The starting design is a 118-residue nanobody (VHH) with no reliably predicted position on its target, the periplasmic component of an ABC-type phosphate/phosphonate transport system from Alphaproteobacteria. Every structure and outcome here comes from computation, not measurement.

Target sequence: MHLVSIAMYVTARPLADATAEFWSFLRHELLQAGLTDLPEKLDQAVPYDEAWLRPDLLLSQTCGYPFATRLRGRVRLVATPVYDHPGCDGPLMRSFVIVRKNSSLRSLEDLRGTMAAINSPDSNSGSNLFRAAVAPLSQGGRFFDRIIETGSHGNSIAAVAEGRADSAAIDCVTYANIRRFDSDHVQEVRIIAETPKGPGLPFITSGDASDDRAFLLRRALRAAIKEPSLAAMRATLGLVDFSVLSEADYEPLLSLAGDALPPLKA

Starting binder: EVQLVESGGGLVQPGGSLTLSCAASGSISSFYYMAWYRQAPGKKRELVAGINDSGGTSYMDSVKGRFTISRDNAKNSVYLQMNSLRAEDTAVYYCAALDDGKIITLYWGQGTLVTVSS

Modelled complex:
Amino acid sequence: MHLVSIAMYVTARPLADATAEFWSFLRHELLQAGLTDLPEKLDQAVPYDEAWLRPDLLLSQTCGYPFATRLRGRVRLVATPVYDHPGCDGPLMRSFVIVRKNSSLRSLEDLRGTMAAINSPDSNSGSNLFRAAVAPLSQGGRFFDRIIETGSHGNSIAAVAEGRADSAAIDCVTYANIRRFDSDHVQEVRIIAETPKGPGLPFITSGDASDDRAFLLRRALRAAIKEPSLAAMRATLGLVDFSVLSEADYEPLLSLAGDALPPLKA
Amino acid sequence: EVQLVESGGGLVQPGGSLTLSCAASGSISSFYYMAWYRQAPGKKRELVAGINDSGGTSYMDSVKGRFTISRDNAKNSVYLQMNSLRAEDTAVYYCAALDDGKIITLYWGQGTLVTVSS
């Protein structure tokens, strides 16, 4: 039985239902194309970051930075989703830099010496793009006075809304999802800046997958974009297309790795 | 393809001065941040000075007052004026430029050697 895990943006019940419908359609397409041993349901038992390197992996979604770094050469790129949310530009996306709604902080310069929240240090959207946005303002590799790690973009929004941090960088797709489906904290923040763009969260398969398997996965994804009966599912996910990027399109994220940019905090 | 080319490195005596230059070539969008880094043998690469597209500058502590970063946006060039050079300034100096065109990318030059010795 193949492993299928699509969990990166599944943060609310409507998103979970839409993602399950998406897989159900893909499964049908893949069965008709001759693939076997396809699970009826998305996996919910294996942690998503462990699923990425499973030899039995058929399909998962991962982050661009892990894809460019620790997954490099170990997984196969299938396609990059295209979302129609604010901050997205085809398969590329920005993060939003947020502050509390009533904060006196109005610009990136105003954030110097304040406290930032990040979801994770290896997050492209929550950490690396934030570093890129503030790099022109860093002084000797110092910018924020303090960093807290929150574990998720939702927790980062909550931290800013509740005054536990002054700012955060939030994945624009995650921001749109929370604004639509769990809006209490988002109503208490505002966007003061957008980060530079990077490629979105790619769909991947096992590193030993054949060219034929990659082709069939891509065909199924494209079929889901064209299917009229999936229009509501696509609208719930904000999903409008897939772009087949290359590993070379993700290589610029390596330029953001480690100490290549000034750190957020000295 | 973007290429950054450094020049102006060389051998100089303590107390001397050098000007490093870095010019960008190729298909270029606007760089919103340009910087000089250096790496001495056996040491980590370190940020020496940076300059944003509005002319705002920053410096590492040990070079403040001795080094001056500047840029010419029309030429997509960045400069580092190094005065009162010390032996500990000996390093390969790298130009870096951050481009937010299509995909955020940090470009690096090949480096230019600065040797400060008597």

Residues are numbered sequentially along each chain, not by an antibody scheme. Each step makes replacements in the binder's antigen-binding loops (CDRs) and compares the variant with the template, the best design so far.

## Step 1: Y33I and I103L

The short version for Y33I with I103L is likely worse binding. CDR1 exchanges an aromatic ring for a branched aliphatic side chain, while CDR3 exchanges isoleucine for its isomer. Neither design can be placed with confidence, so contacts cannot explain the decline. The starting design remains the template.

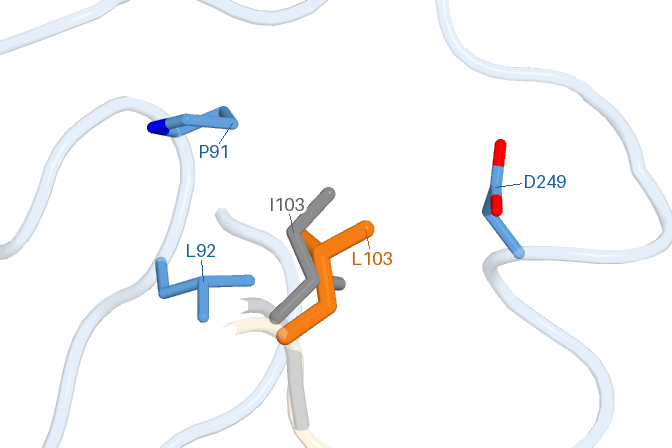
I103L near target P91, L92 and D249, with the old binder overlaid on the new pose, the old side chain gray, the new one orange and target residues blue. Each close-up shows one of several predicted models, with close polar atoms joined by dashes; the text follows the consensus of the predictions, so the two can differ.

## Step 2: K102W

Predicted binding strength for the K102W variant is lower than for the template. A flexible, positive side chain in CDR3 becomes a large aromatic one. Tryptophan can bury considerable surface, but no dependable binding orientation emerges, and the lysine stays.

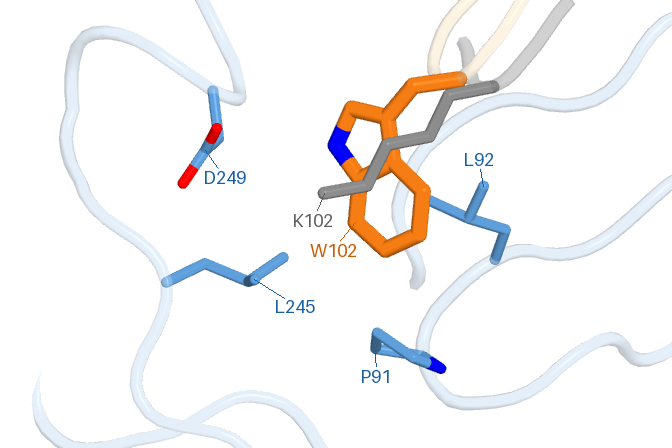
K102W with target P91, L92, L245 and D249.

## Step 3: N52I

With N52I in the binder, the computed verdict is that binding worsens. This CDR2 replacement gives up a hydrogen-bonding amide for a hydrophobic group of similar size. The binder's position is still uncertain, so neither side chain can be assigned a partner. The template is unchanged.

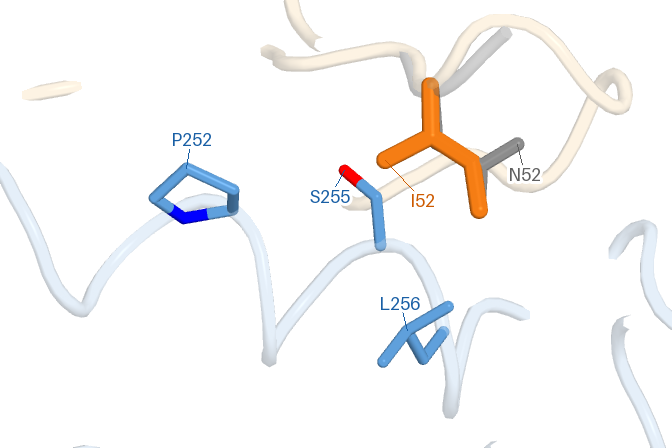
N52I near target P252, S255 and L256, with the old binder superimposed on the new pose.

## Step 4: Y33V and I103Q

The variant with Y33V and I103Q is predicted to engage the target less strongly than the template does. Binder position 33 becomes smaller and branched, and position 103 becomes polar. With no settled pose and no separate test of either, the cause is unresolved. Both are dropped.

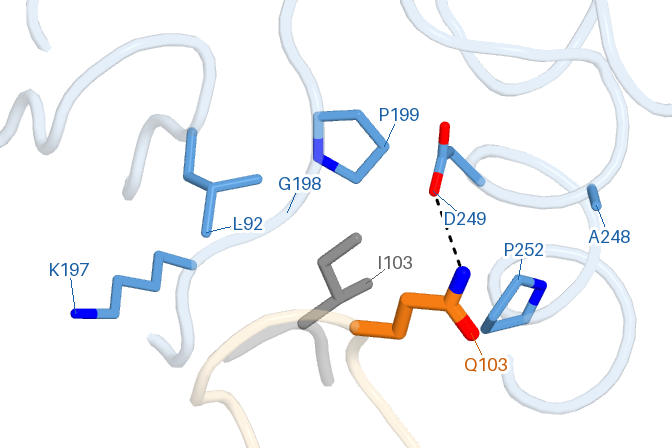
I103Q among target L92, K197, G198, P199 and P252.

## Step 5: N52V and I104T

The sequence containing N52V and I104T is expected to bind more loosely than the template. CDR2 loses a polar group while CDR3 acquires one. The modelled complexes are too uncertain to show which matters, and neither replacement is kept.

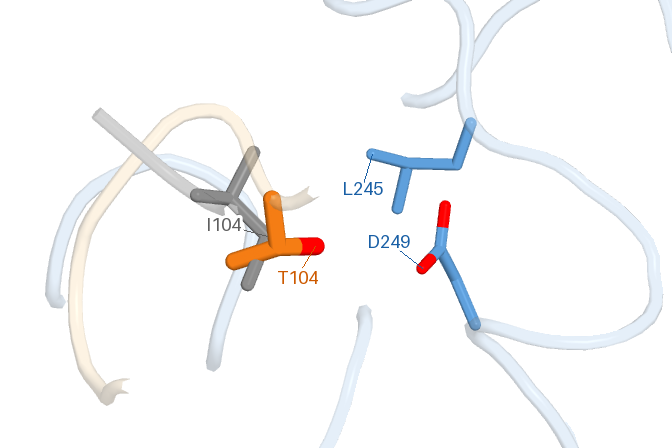
I104T beside target L245 and D249, with the old binder overlaid on the new pose.

## Step 6: K102W and T105R

In short, K102W with T105R gives worse predicted binding. The pair moves a positive charge along CDR3 and adds an aromatic ring. As with K102W alone, the binder finds no well-defined seat, and the template stands.

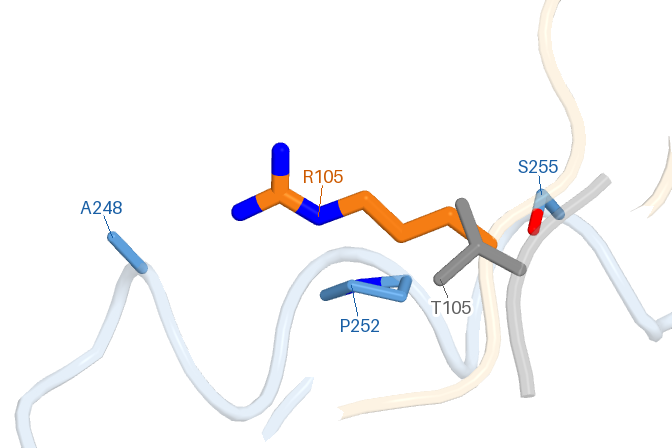
T105R with target A248, P252 and S255.

## Step 7: L98M

Modelled binding strength for the L98M variant is lower than for the template. Methionine keeps this CDR3 position hydrophobic but is unbranched and more flexible. There are no trustworthy contacts to interpret, and leucine is retained.

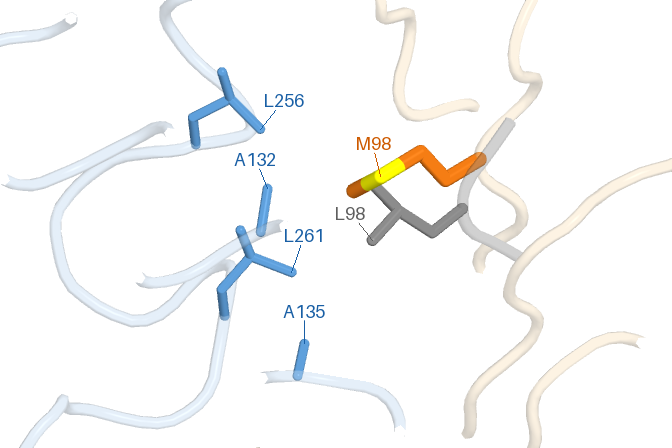
L98M near target A132, A135, L256 and L261.

## Step 8: Y33A and G101S

For Y33A with G101S, the computed verdict is greatly improved binding. The nanobody now takes a well-defined position. Its A33, in CDR1, rests against P136 in a target loop, while its S101, in CDR3, only grazes target K197.

One plausible reading is that alanine allows a close approach to the proline ring that the larger tyrosine, isoleucine and valine obstruct. Serine might also help by making CDR3 less flexible than glycine does. Every replacement at binder position 33 comes with a second change, however, so the credit cannot be divided. Both replacements enter the template.

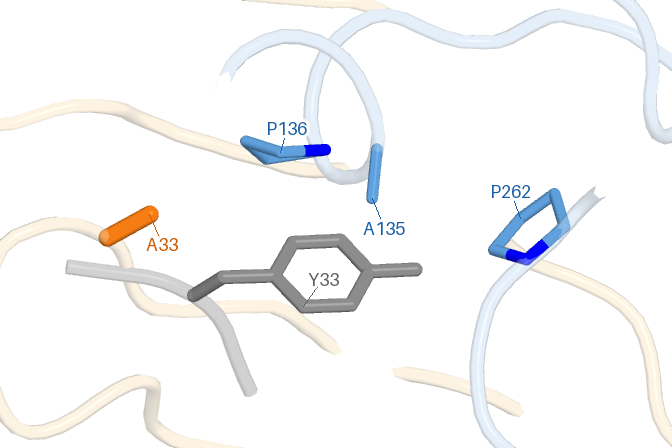
Y33A with target A135, P136 and P262.

## Step 9: N52I

The N52I variant is predicted to engage the target more strongly than the new template does. Asparagine only brushes target L137, whereas isoleucine lies against target L108, P136 and L137, a nonpolar patch that should suit a hydrocarbon better than an amide.

Other contacts shift too. Binder Y32 moves its hydrogen bond from the backbone of target E194 to that of A133 and leaves target T195. Binder L98 moves from target A132 to P136.

N52I is carried forward. Its opposite outcome in step 3 suggests that a hydrophobic side chain helps only when the rest of the binder holds it against a matching surface.

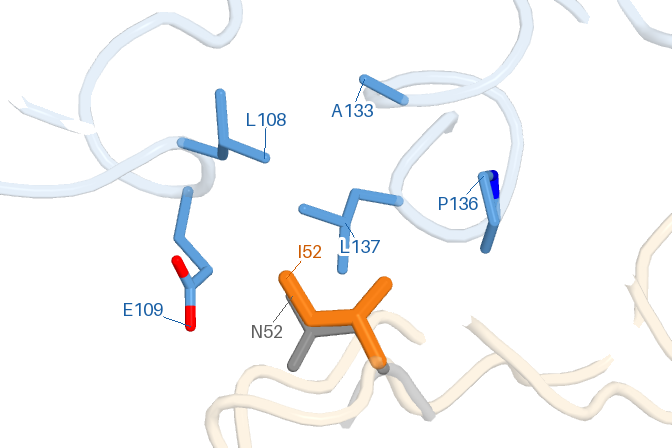
N52I among target L108, E109, A133, P136 and L137.

## Step 10: I104F

The sequence containing I104F is expected to bind more loosely than the template. Binder I104 touches target P196 and K197 and forms a main-chain hydrogen bond with the latter. Phenylalanine keeps that bond and the P196 contact, and reaches target A132 and L256.

Its CDR3 neighbours fare less well. Binder I103 trades target L253 for P252, binder T105 leaves target P252, and the backbone of binder L106 loses its hydrogen bond to target S255. The larger ring may push the loop off this target helix, so isoleucine stays.

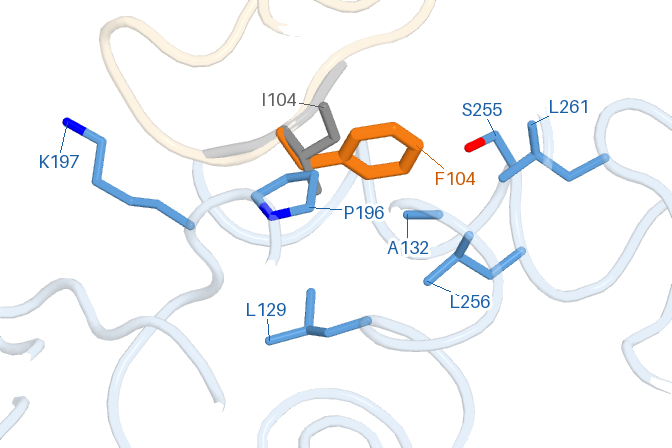
I104F with target L129, A132, P196, K197 and L256.

## Step 11: S58N and D100V

The short version for S58N with D100V is much worse predicted binding. In the template, S58 of CDR2 sits against target L137 and hydrogen-bonds to target R112 and the backbone of L137 and S138. D100 of CDR3 forms a salt bridge with target R94, touches P196 and hydrogen-bonds to the backbone of K197.

The variant can no longer be placed reliably. Valine cannot reproduce aspartate's polar interactions, and asparagine may be too long for the serine's site. Either could be responsible, and neither is kept.

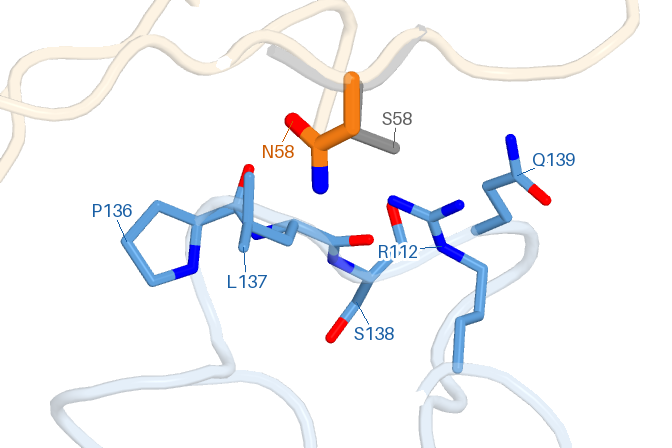
S58N near target R112, L137, S138 and Q139, with the variant overlaid on the template's pose.

## Step 12: G56K and I104F

Computed binding strength for the variant with G56K and I104F is far lower than for the template. In CDR2, the backbone hydrogen bond from G56 to target E109 gives way to a lysine salt bridge with the same residue. Binder F104 contacts target A132, P196, L256 and L261, but binder I103 and L106 again lose their respective links to target L253 and S255.

The drop exceeds that for I104F alone, suggesting that G56K adds a cost despite its salt bridge. Glycine may permit a backbone shape that lysine resists. The template is unchanged.

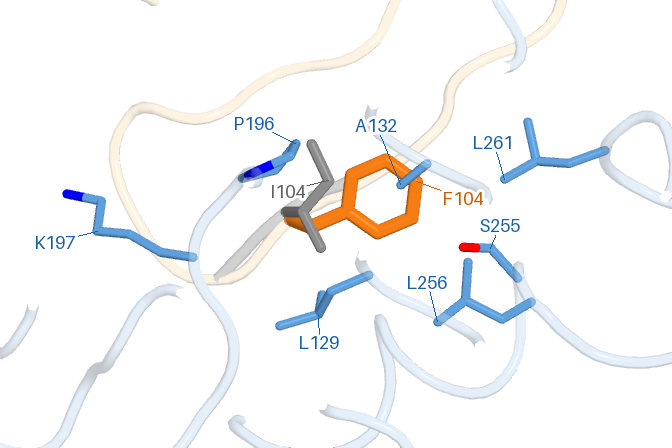
I104F among target A132, P196, S255, L256 and L261.

## Step 13: S58R and Y59Q

With S58R and Y59Q in CDR2, the modelled verdict is sharply worsened binding. The new arginine still touches target L137 and gains a hydrogen bond to target Q139, but it forfeits the serine's hydrogen bonds and brings a positive charge close to target R112. Binder Y59 bonds to target Q139 through its backbone, whereas glutamine scarcely reaches it.

Binder M60 gains contact with target Q139, but binder Y32 returns to target E194 and T195, and binder L98 leaves target P136. Repulsion and lost hydrogen bonds are plausible causes, although neither replacement is isolated. Both are discarded.

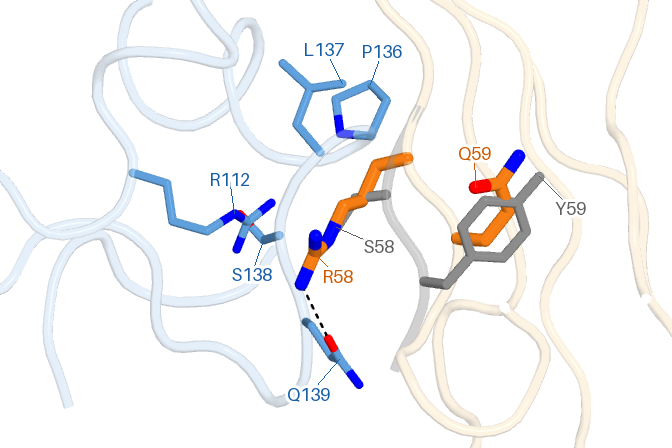
S58R and Y59Q with target R112, P136, L137, S138 and Q139.

## Step 14: F31L and T105R

The variant with F31L and T105R is predicted to engage the target more strongly than the template does. Position 31 in CDR1 makes no consistent target contact in either form, and position 105 in CDR3 rests on target P252 in both. The visible gain is at binder I103, which now also lies against target G198 and P252.

The benefit may therefore be indirect, through the seating of CDR3, but the contacts do not reveal which replacement produces it. Both join the template.

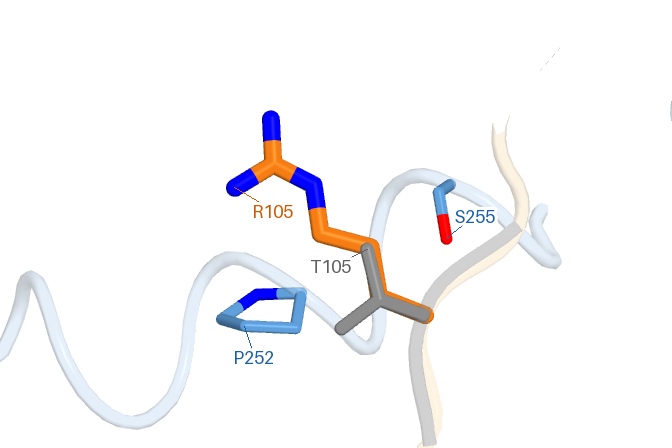
T105R beside target P252 and S255.

## Step 15: L98I

The sequence containing L98I is expected to bind about as tightly as the template. Both isomers lie against target P136. Binder I104 picks up target L129 and L256 while binder I103 releases target G198 and P252, changes that may roughly cancel. With no clear advantage, the template keeps leucine.

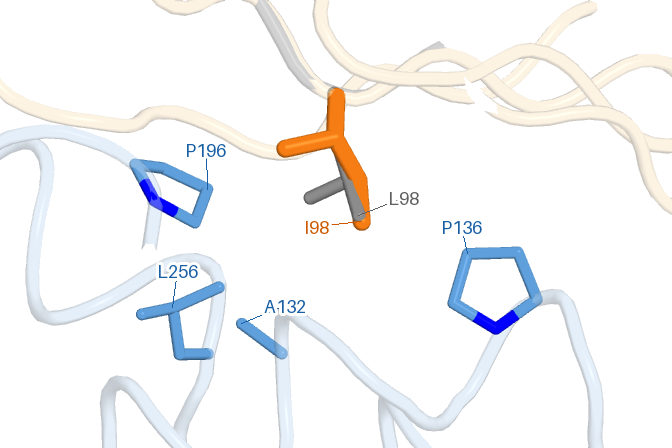
L98I with target A132, P136, P196 and L256.

## Step 16: K102P

In brief, K102P gives worse predicted binding. Lysine and proline alike only skim target L92 and K197, but the neighbouring binder residues D100 and S101 lose their backbone hydrogen bonds to target K197.

Proline restricts the main chain and probably reshapes this part of CDR3. New contacts from binder G56 to target E109, and from binder I104 to target A132 and L256, apparently do not compensate. The replacement is not kept.

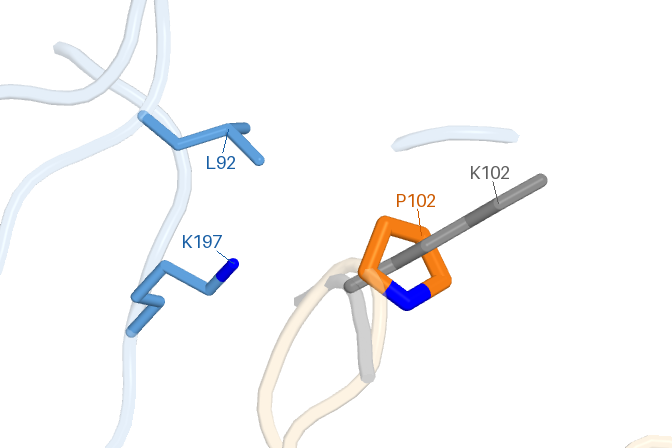
K102P near target L92 and K197.

## What the target favors

The best design is the template from step 14. It carries F31L, Y33A, N52I, G101S and T105R, has a confidently modelled interface, and is predicted to bind far better than the start.

Final binder: EVQLVESGGGLVQPGGSLTLSCAASGSISSLYAMAWYRQAPGKKRELVAGIIDSGGTSYMDSVKGRFTISRDNAKNSVYLQMNSLRAEDTAVYYCAALDDSKIIRLYWGQGTLVTVSS

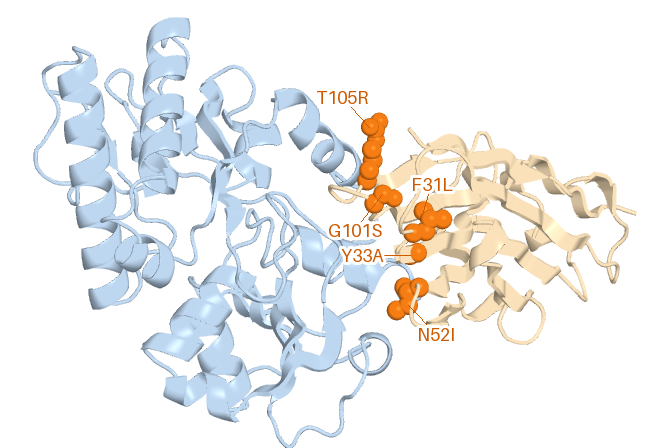
The whole final complex, with the target pale blue, the binder pale orange and side chains that differ from the start as orange spheres.

The predictions favor compact nonpolar packing around target P136 and L137. The binder supplies alanine at 33, isoleucine at 52 and leucine or isoleucine at 98, supported by framework L47. Nearby, binder Y32 hydrogen-bonds to the backbone of target A133, and the small, polar S58 of CDR2 bonds to target R112 and the backbone of L137 and S138.

In CDR3, they favor an acidic residue at 100 facing target R94, and a backbone at 100, 101 and 104 that can hydrogen-bond with target K197. Aliphatic side chains complete the surface: binder I103 spans target L92, G198, P199, P252 and L253, binder I104 meets target P196, and binder L106 covers target S255, A260 and L261. Binder A33 with S101, and L31 with R105, are supported only as pairs.

The predictions argue against phenylalanine at binder position 104 and proline at 102. Less directly, from paired replacements, they discourage bulk at 33, lysine at 56, a longer or positive side chain at 58, and loss of the acid at 100. Added contacts appear to help most when they leave the existing CDR2 and CDR3 hydrogen bonds intact.